The binder, a nanobody, covered a largely helical surface of a carrier domain-containing protein from Bacteroidota, where a hydrophobic patch is bordered by charged side chains. Every structure and binding change described here was computed by a model assessing predicted interfaces, and none was measured.

Target sequence: MQHRKRIAIYRALRKLGVPRDEITLASKFNKDLHFDEKDWICLLFLVESRLNISIDDAEIHPSDSIRDFVQLIEMGSQQKSFKS

Starting nanobody: QVQLQESGGGLVQAGGSLRLSCAASGGTSSIVIMGWFRQAPGKEREFVAASLSFVDDTYYADSVRGRFTISRDNAKNTVYLEMNSLKPEDTAVYYCAAYTTNSRSLKGEERFNFWGQGTQVTVSS

The predicted pose of the binder on its target:
Amino acid sequence: MQHRKRIAIYRALRKLGVPRDEITLASKFNKDLHFDEKDWICLLFLVESRLNISIDDAEIHPSDSIRDFVQLIEMGSQQKSFKS
Amino acid sequence: QVQLQESGGGLVQAGGSLRLSCAASGGTSSIVIMGWFRQAPGKEREFVAASLSFVDDTYYADSVRGRFTISRDNAKNTVYLEMNSLKPEDTAVYYCAAYTTNSRSLKGEERFNFWGQGTQVTVSS
């Protein structure tokens, strides 16, 4: 469960062009990874579709770290994102 | 405001092919993801395929993977859905949808904040 979710997050970040060495738990999406609004939208979509879950935008922000995102996904997001 | 117009629906025999088009206008620079959804009579609307604007990647529902291809022509602000090996269960109204930087939705398909009117696809056996 935890391993599969972390792989999905890792693969989404790599798809968005984040270098392997910048994917660390301490990395912040805005400050360290320089995500803009389009990067953020695509990250949420890629993770939601890959894991078939729904992420609540109110519980995560681009100012947060990869650690915060991983914790949210591992602890809170259990609902299907798409109906098929 | 983004406006989406589908075309290309129709009647086709099982095993046949059809190509849907969705032309976007108005505020198109805000579009991050364009995709296709479908709704068969008496069923809930379901995701079909999506094209992400800046990572040159696509996603497909398992039921259409290998048979449908989504593509994009950025010069025309148009996304296409090429549907091959069509089956009667593909019969539905197909909707084009856009996820934009101004979306206020928080979950799944609700994040797609602009929708076309739909185009009917009927696959006869």

Residues are numbered sequentially along each chain, without an antibody numbering scheme. At the start, binder residues from all three CDR loops converged on target F45, with target I41 and L46 on either side. Binder D57 formed a salt bridge with target K15, and binder R111 with target E48 and D57. Each mutant was compared with the parent sequence, meaning the best design up to that point.

## Mutant 1

With A50M, F54R and K107N in place, the binder was predicted to bind about as well as before. In CDR2, M50 lay against target F45 as alanine had, while R54 kept the contact with target K38 and added salt bridges to target D36 and D39. CDR3 position 107 lost its faint touch on target S54. The binder shifted, bringing its R104 to target E48 but parting its F47 from target F82. Gains and losses may have cancelled, and the parent sequence stayed.

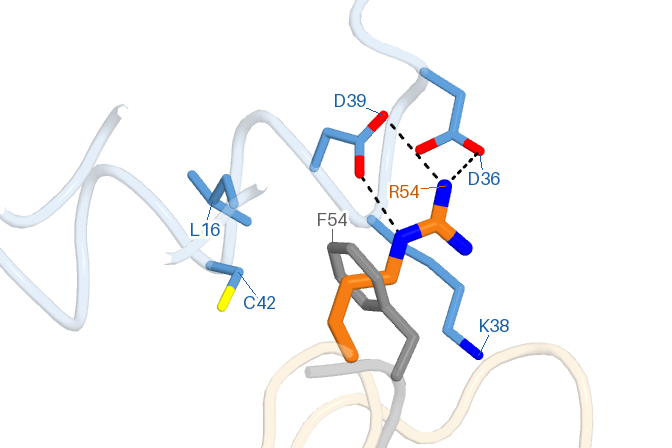
F54R near target D36, K38 and D39, with the old side chain gray, the new one orange and target residues blue. Each close-up shows one of several predicted models, with close polar atoms joined by dashes; the text goes by what most predictions agree on, which may be fewer bonds.

## Mutant 2

L106D seemed to leave predicted affinity lower. This CDR3 leucine had only grazed target I55 and D57, and the mutant could not be placed with confidence. A carboxylate beside target D56 and D57 may have been repelled. The change was dropped.

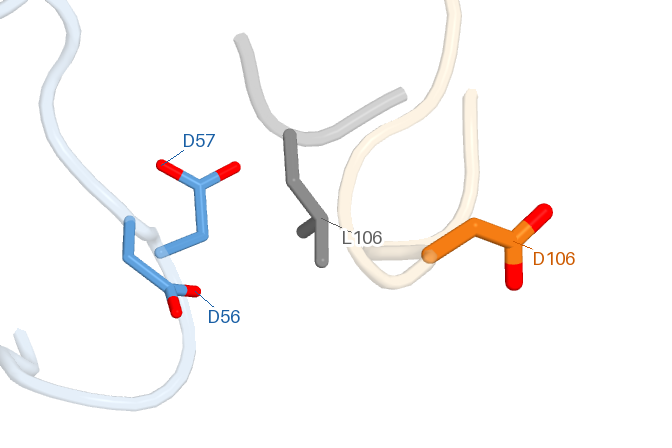
L106D laid onto the earlier design's pose, beside target D56 and D57.

## Mutant 3

Y99F diminished predicted binding and was discarded. The CDR3 tyrosine had rested on target I41, and without its hydroxyl no reliable pose emerged. A polar group may be useful here, although the old contacts showed no hydrogen bond to the target that would explain it.

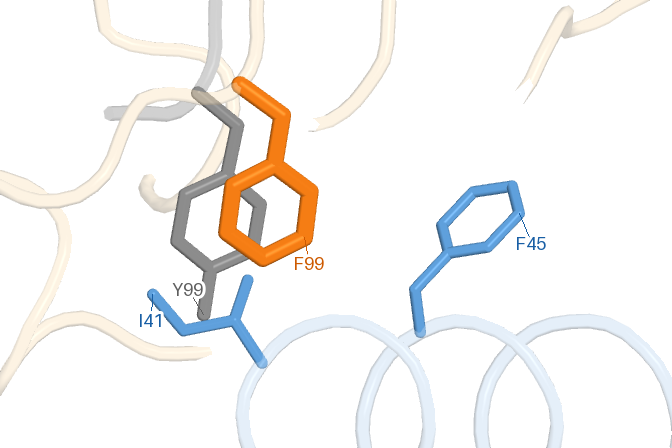
Y99F with target I41 and F45.

## Mutant 4

Binding after Y59M was computed to be about the same. The CDR2 tyrosine had covered target F45 and L46 and hydrogen-bonded to target R50. Methionine could plausibly supply similar hydrophobic contact, but its placement was uncertain. The parent sequence was retained.

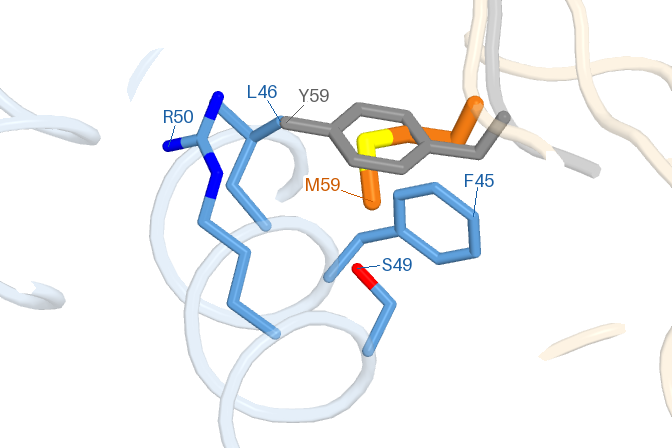
Y59M among target F45, L46, S49 and R50.

## Mutant 5

When I33L, F54I and D57K went in, the parent sequence remained the better predicted binder. Binder I33 in CDR1 had touched target F45, while CDR2 residues F54 and D57 had met target K38 and K15 respectively. No dependable pose resulted. Turning a salt-bridging aspartate into a lysine facing another lysine was a plausible cost, though it was not isolated.

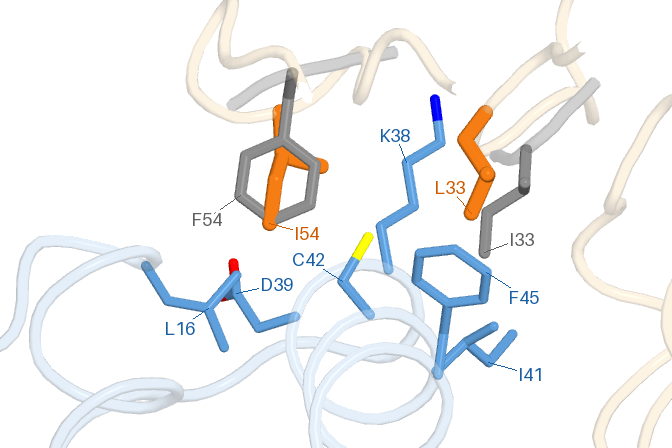
F54I and I33L near target K38, I41, C42 and F45.

## Mutant 6

Carrying F54L, L106S and K107S, the binder was expected to hold the target about equally well. L54 reached target D39 and C42 as well as K38, while binder L52 lost C42. S106 remained as peripheral as leucine, and S107 settled against target S54. These positions appeared to tolerate smaller side chains, but nothing was carried forward.

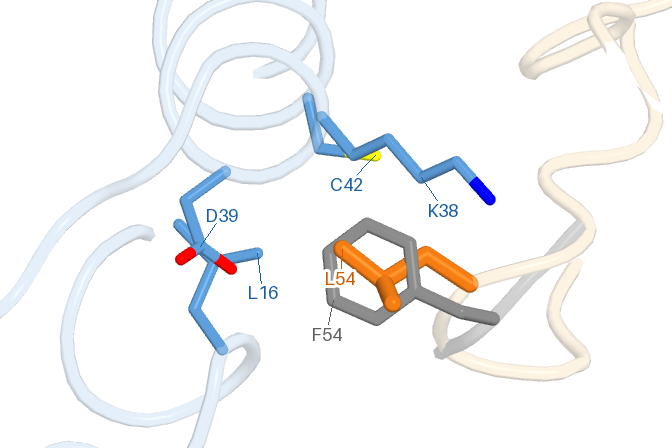
F54L with target L16, K38, D39 and C42.

## Mutant 7

V32T, V55L and L106P appeared to lower modelled affinity, and were set aside. Binder V32 in CDR1 had packed against target K38 and I41, V55 in CDR2 against target L16, and L106 had made little contact. The new pose was unresolved, so added polarity, extra bulk and a stiffened loop all remained possible causes.

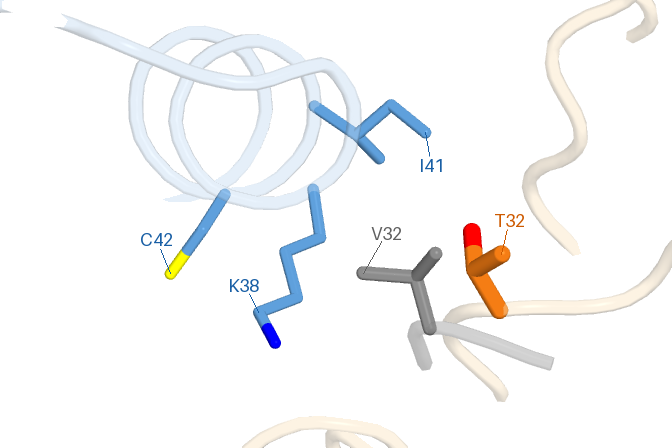
V32T beside target K38, I41 and C42.

## Mutant 8

The mutant I33M, T100V, R111K showed reduced predicted binding, with no trustworthy pose, and was not kept. Binder I33 had contacted target F45, and T100 in CDR3 had brushed target I41. Binder R111 had bridged target E48 and D57 while hydrogen-bonding to the backbone of target I55. Lysine keeps the charge but lacks the broad guanidinium group, so it may not have sustained that network, though the other changes could also have contributed.

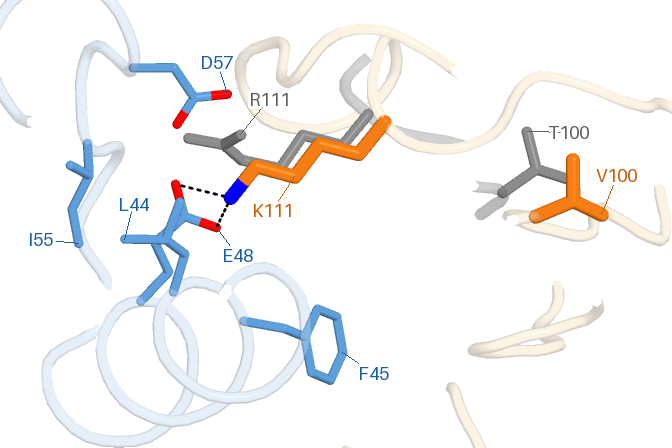
R111K and T100V near target F45, E48, I55 and D57.

## Mutant 9

Predicted binding after Y59F was stronger. The ring stayed on target F45 and L46, gave up its hydrogen bond to target R50 and gained contact with target S49. Binder D57 now paired with R50 and touched target L46, while binder V55 left target L16. Removing the hydroxyl may have freed R50 for a charged partner while preserving a flat packing surface that methionine lacked. This became the parent sequence.

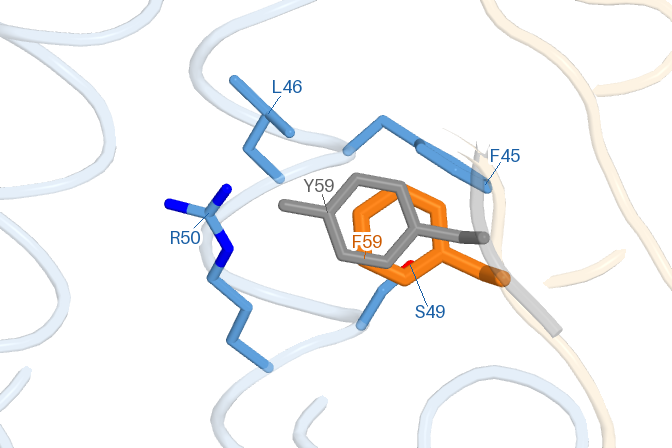
Y59F against target F45, L46, S49 and R50.

## Mutant 10

With S105L introduced, the parent sequence was still predicted to bind better. The CDR3 serine had lain just within reach of target D57, and the leucine version had no clear placement. A larger hydrophobic group may have been unwelcome at this acidic edge.

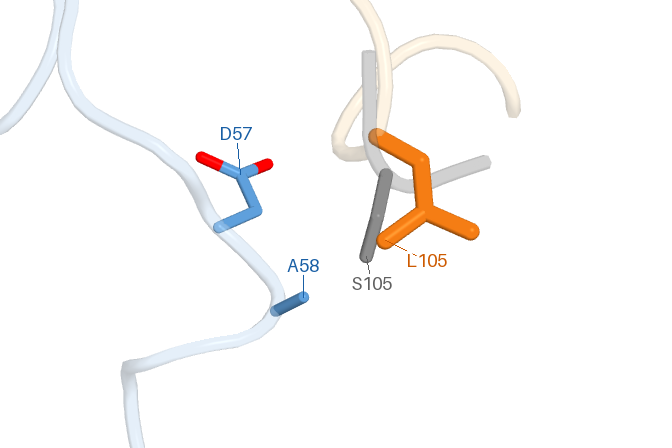
S105L next to target D57 and A58.

## Mutant 11

With F59Y, N102P and S105L together, the binder was predicted to bind far worse, and all three were dropped. This undid the ring change on target F45, L46 and S49, repeated the leucine near target D57, and altered a CDR3 residue whose backbone had hydrogen-bonded to target E37. No firm pose emerged. The first and last changes had each been the poorer option before, so proline's share was unclear.

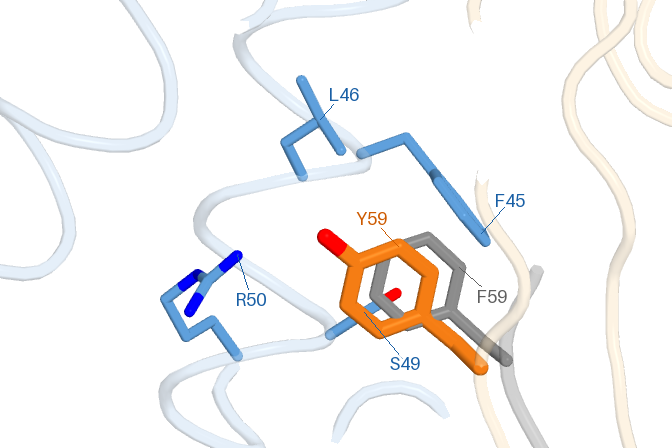
F59Y with target F45, L46, S49 and R50.

## Mutant 12

D57E, N102R and S105H seemed to leave computed affinity lower, and the parent sequence stood. Binder D57 had fitted against target K15 and L46 while pairing with target R50. Binder N102 and S105 had lain by target E37 and D57 respectively. All three replacements were larger and might have crowded the interface, but the pose was too uncertain to tell.

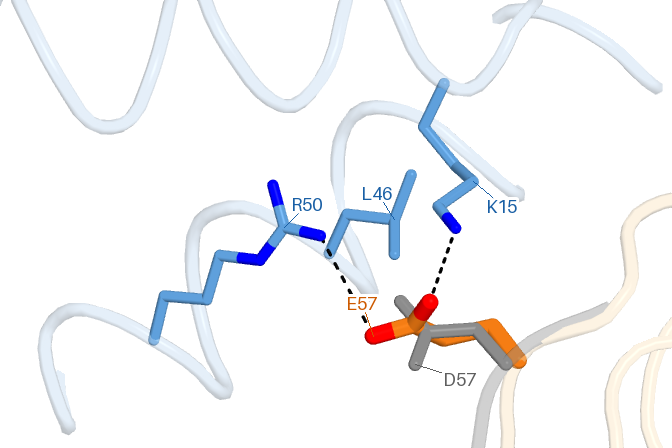
D57E near target K15, L46 and R50.

## Mutant 13

N102P alone greatly diminished predicted binding and was rejected. Proline has no amide hydrogen to donate and restricts the backbone, so it probably disrupted the hydrogen bond to target E37, the shape of CDR3, or both. No convincing pose was available to confirm this, but the change was enough for a large loss like that of mutant 11.

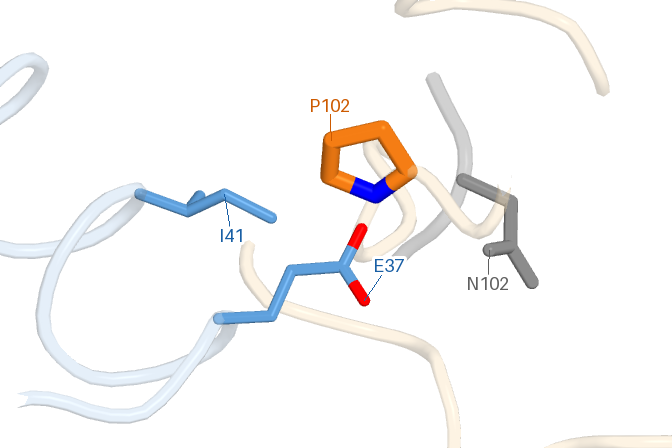
N102P laid onto the earlier design's pose, near target E37 and I41.

## Mutant 14

Binding after S29T, T101R and F112Y was modelled as much weaker, and none was retained. The backbone of binder S29 in CDR1 had hydrogen-bonded to target K38. In CDR3, T101 had nestled against target E37 and K38, and F112 against target F45. The mutant's placement was unreliable. A long cation beside K38 or a hydroxyl by the hydrophobic patch could each have hurt.

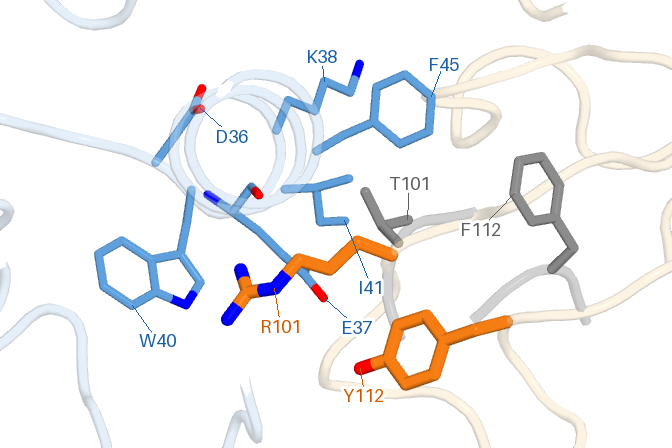
T101R and F112Y laid onto the earlier design's pose, near target E37, K38, I41 and F45.

## Mutant 15

When S105T was tried, the parent sequence kept its predicted advantage. Threonine preserved the hydroxyl near target D57 and added only a methyl group, yet gave no confident pose. Size or backbone preference therefore seemed a better explanation at this position than lost polarity.

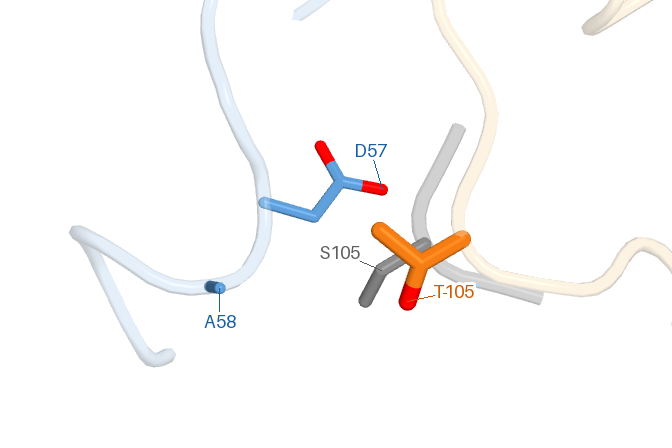
S105T beside target D57 and A58.

## Mutant 16

With T101L in place, the binder was expected to bind less well, and threonine stayed. It had packed against target E37 and K38, whereas the leucine mutant could not be positioned reliably. Together with the earlier arginine, this suggested limited room between those charged side chains.

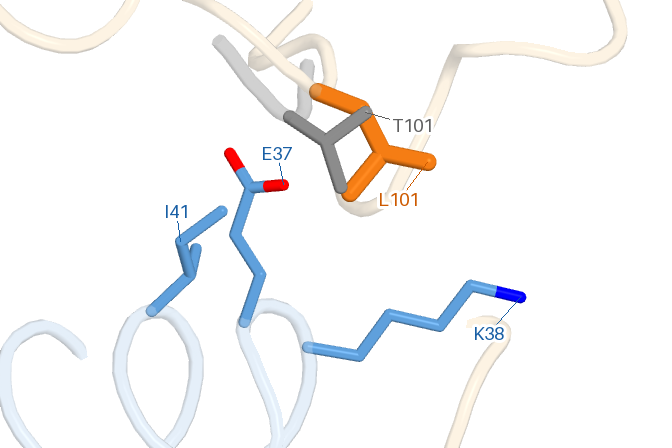
T101L with target E37, K38 and I41.

## Mutant 17

S105I appeared to leave predicted affinity lower, again without a settled pose, and was discarded. Every larger residue tried at 105 had now come in a weaker design. Serine's slight contact with target D57 hardly explained this, so the constraint may have been the shape of the loop.

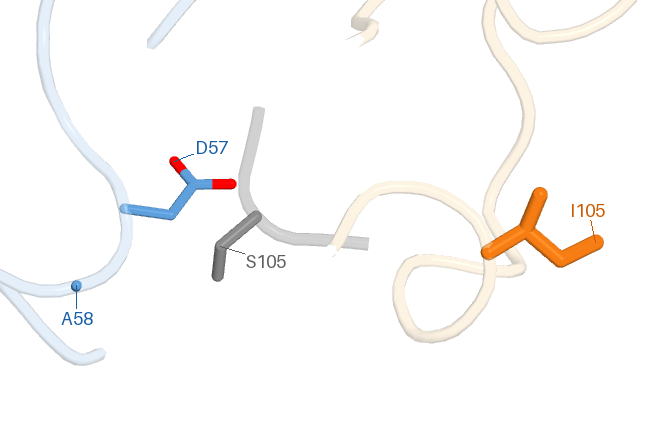
S105I laid onto the earlier design's pose, by target D57 and A58.

## Mutant 18

The mutant L52N, Y99Q, L106G showed greatly enhanced predicted binding. In CDR2, N52 kept the leucine's contact with target F45 but released target C42 and L46. Q99 stayed on target I41 and, unlike the earlier phenylalanine, retained a polar tip. Where L106 had scarcely reached the target, G106 hydrogen-bonded through its backbone to target D57, including a backbone-to-backbone bond. Glycine may have let CDR3 approach more closely.

Binder I33, F54 and V55 gained contact with target I41, C42 and F45 respectively. Binder S29 lost its bond to target K38, binder A50 left F45, and binder D57 stopped packing against target K15, though the two formed a salt bridge. No change could be credited alone, and all three entered the parent sequence.

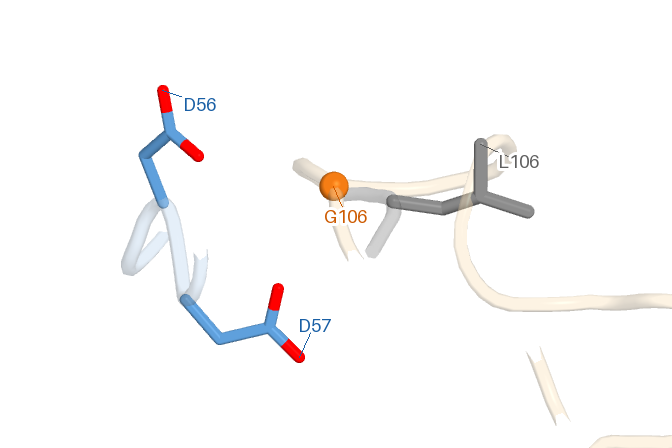
L106G alongside target D56 and D57.

## Mutant 19

Binding after V55A, D57K and E109T was predicted to be far weaker. Binder V55 had packed against target K15, F45 and L46, while alanine made no lasting contact. Binder K57 reached the backbone of K15 but could not replace the salt bridge, and binder D56 lost its own bridge to K15 as the pose shifted. T109 in CDR3, formerly marginal, gained contact with target F82 and S84. The lost packing and charge pairing in CDR2 probably outweighed this, and the changes were dropped.

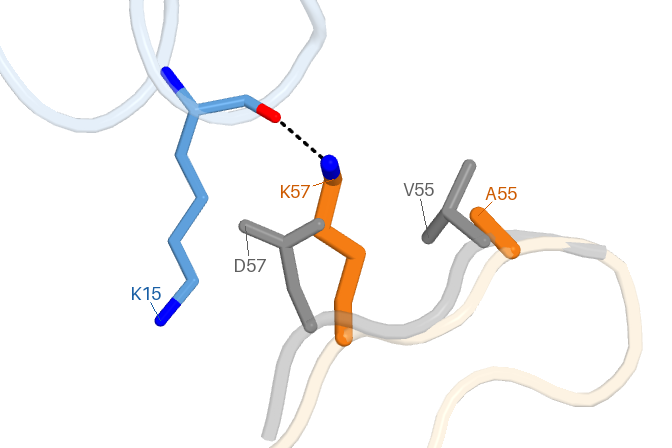
D57K and V55A near target K15, with the old binder laid onto the new pose.

## What the predictions favored

The best design was mutant 18, carrying L52N, Y59F, Y99Q and L106G. It was predicted to bind far better than the starting nanobody, with a confidently modelled interface.

Final nanobody: QVQLQESGGGLVQAGGSLRLSCAASGGTSSIVIMGWFRQAPGKEREFVAASNSFVDDTFYADSVRGRFTISRDNAKNTVYLEMNSLKPEDTAVYYCAAQTTNSRSGKGEERFNFWGQGTQVTVSS

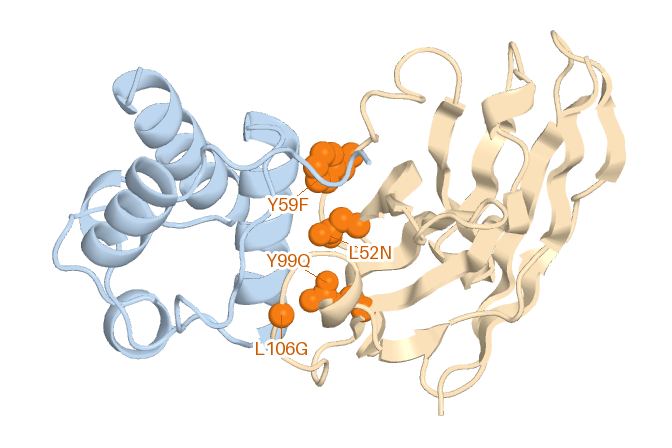
The final complex, with the target pale blue, the binder pale orange and side chains that differ from the start as orange spheres.

The predictions favored hydrophobic cover for target I41, F45 and L46, supplied by binder V32, I33, V55 and F59. Phenylalanine at 59 was the one improvement traced to a single change. The smaller, polar binder residues N52 and Q99 fitted over this patch, at least in company with G106.

Around the patch, the favored design matched the target's charges. Binder D56 and D57 paired with target K15, and binder R111 paired with target E48 and bonded to the backbone of target I55. Compact residues suited CDR3, with threonine at 101, serine at 105 and glycine at 106, whose backbone engaged target D57.

The predictions argued against proline at binder position 102, larger side chains at 101 or 105, phenylalanine at 99 and aspartate at 106. Lysine at binder position 57, facing target K15, was also suspect, although it was only tested alongside other changes.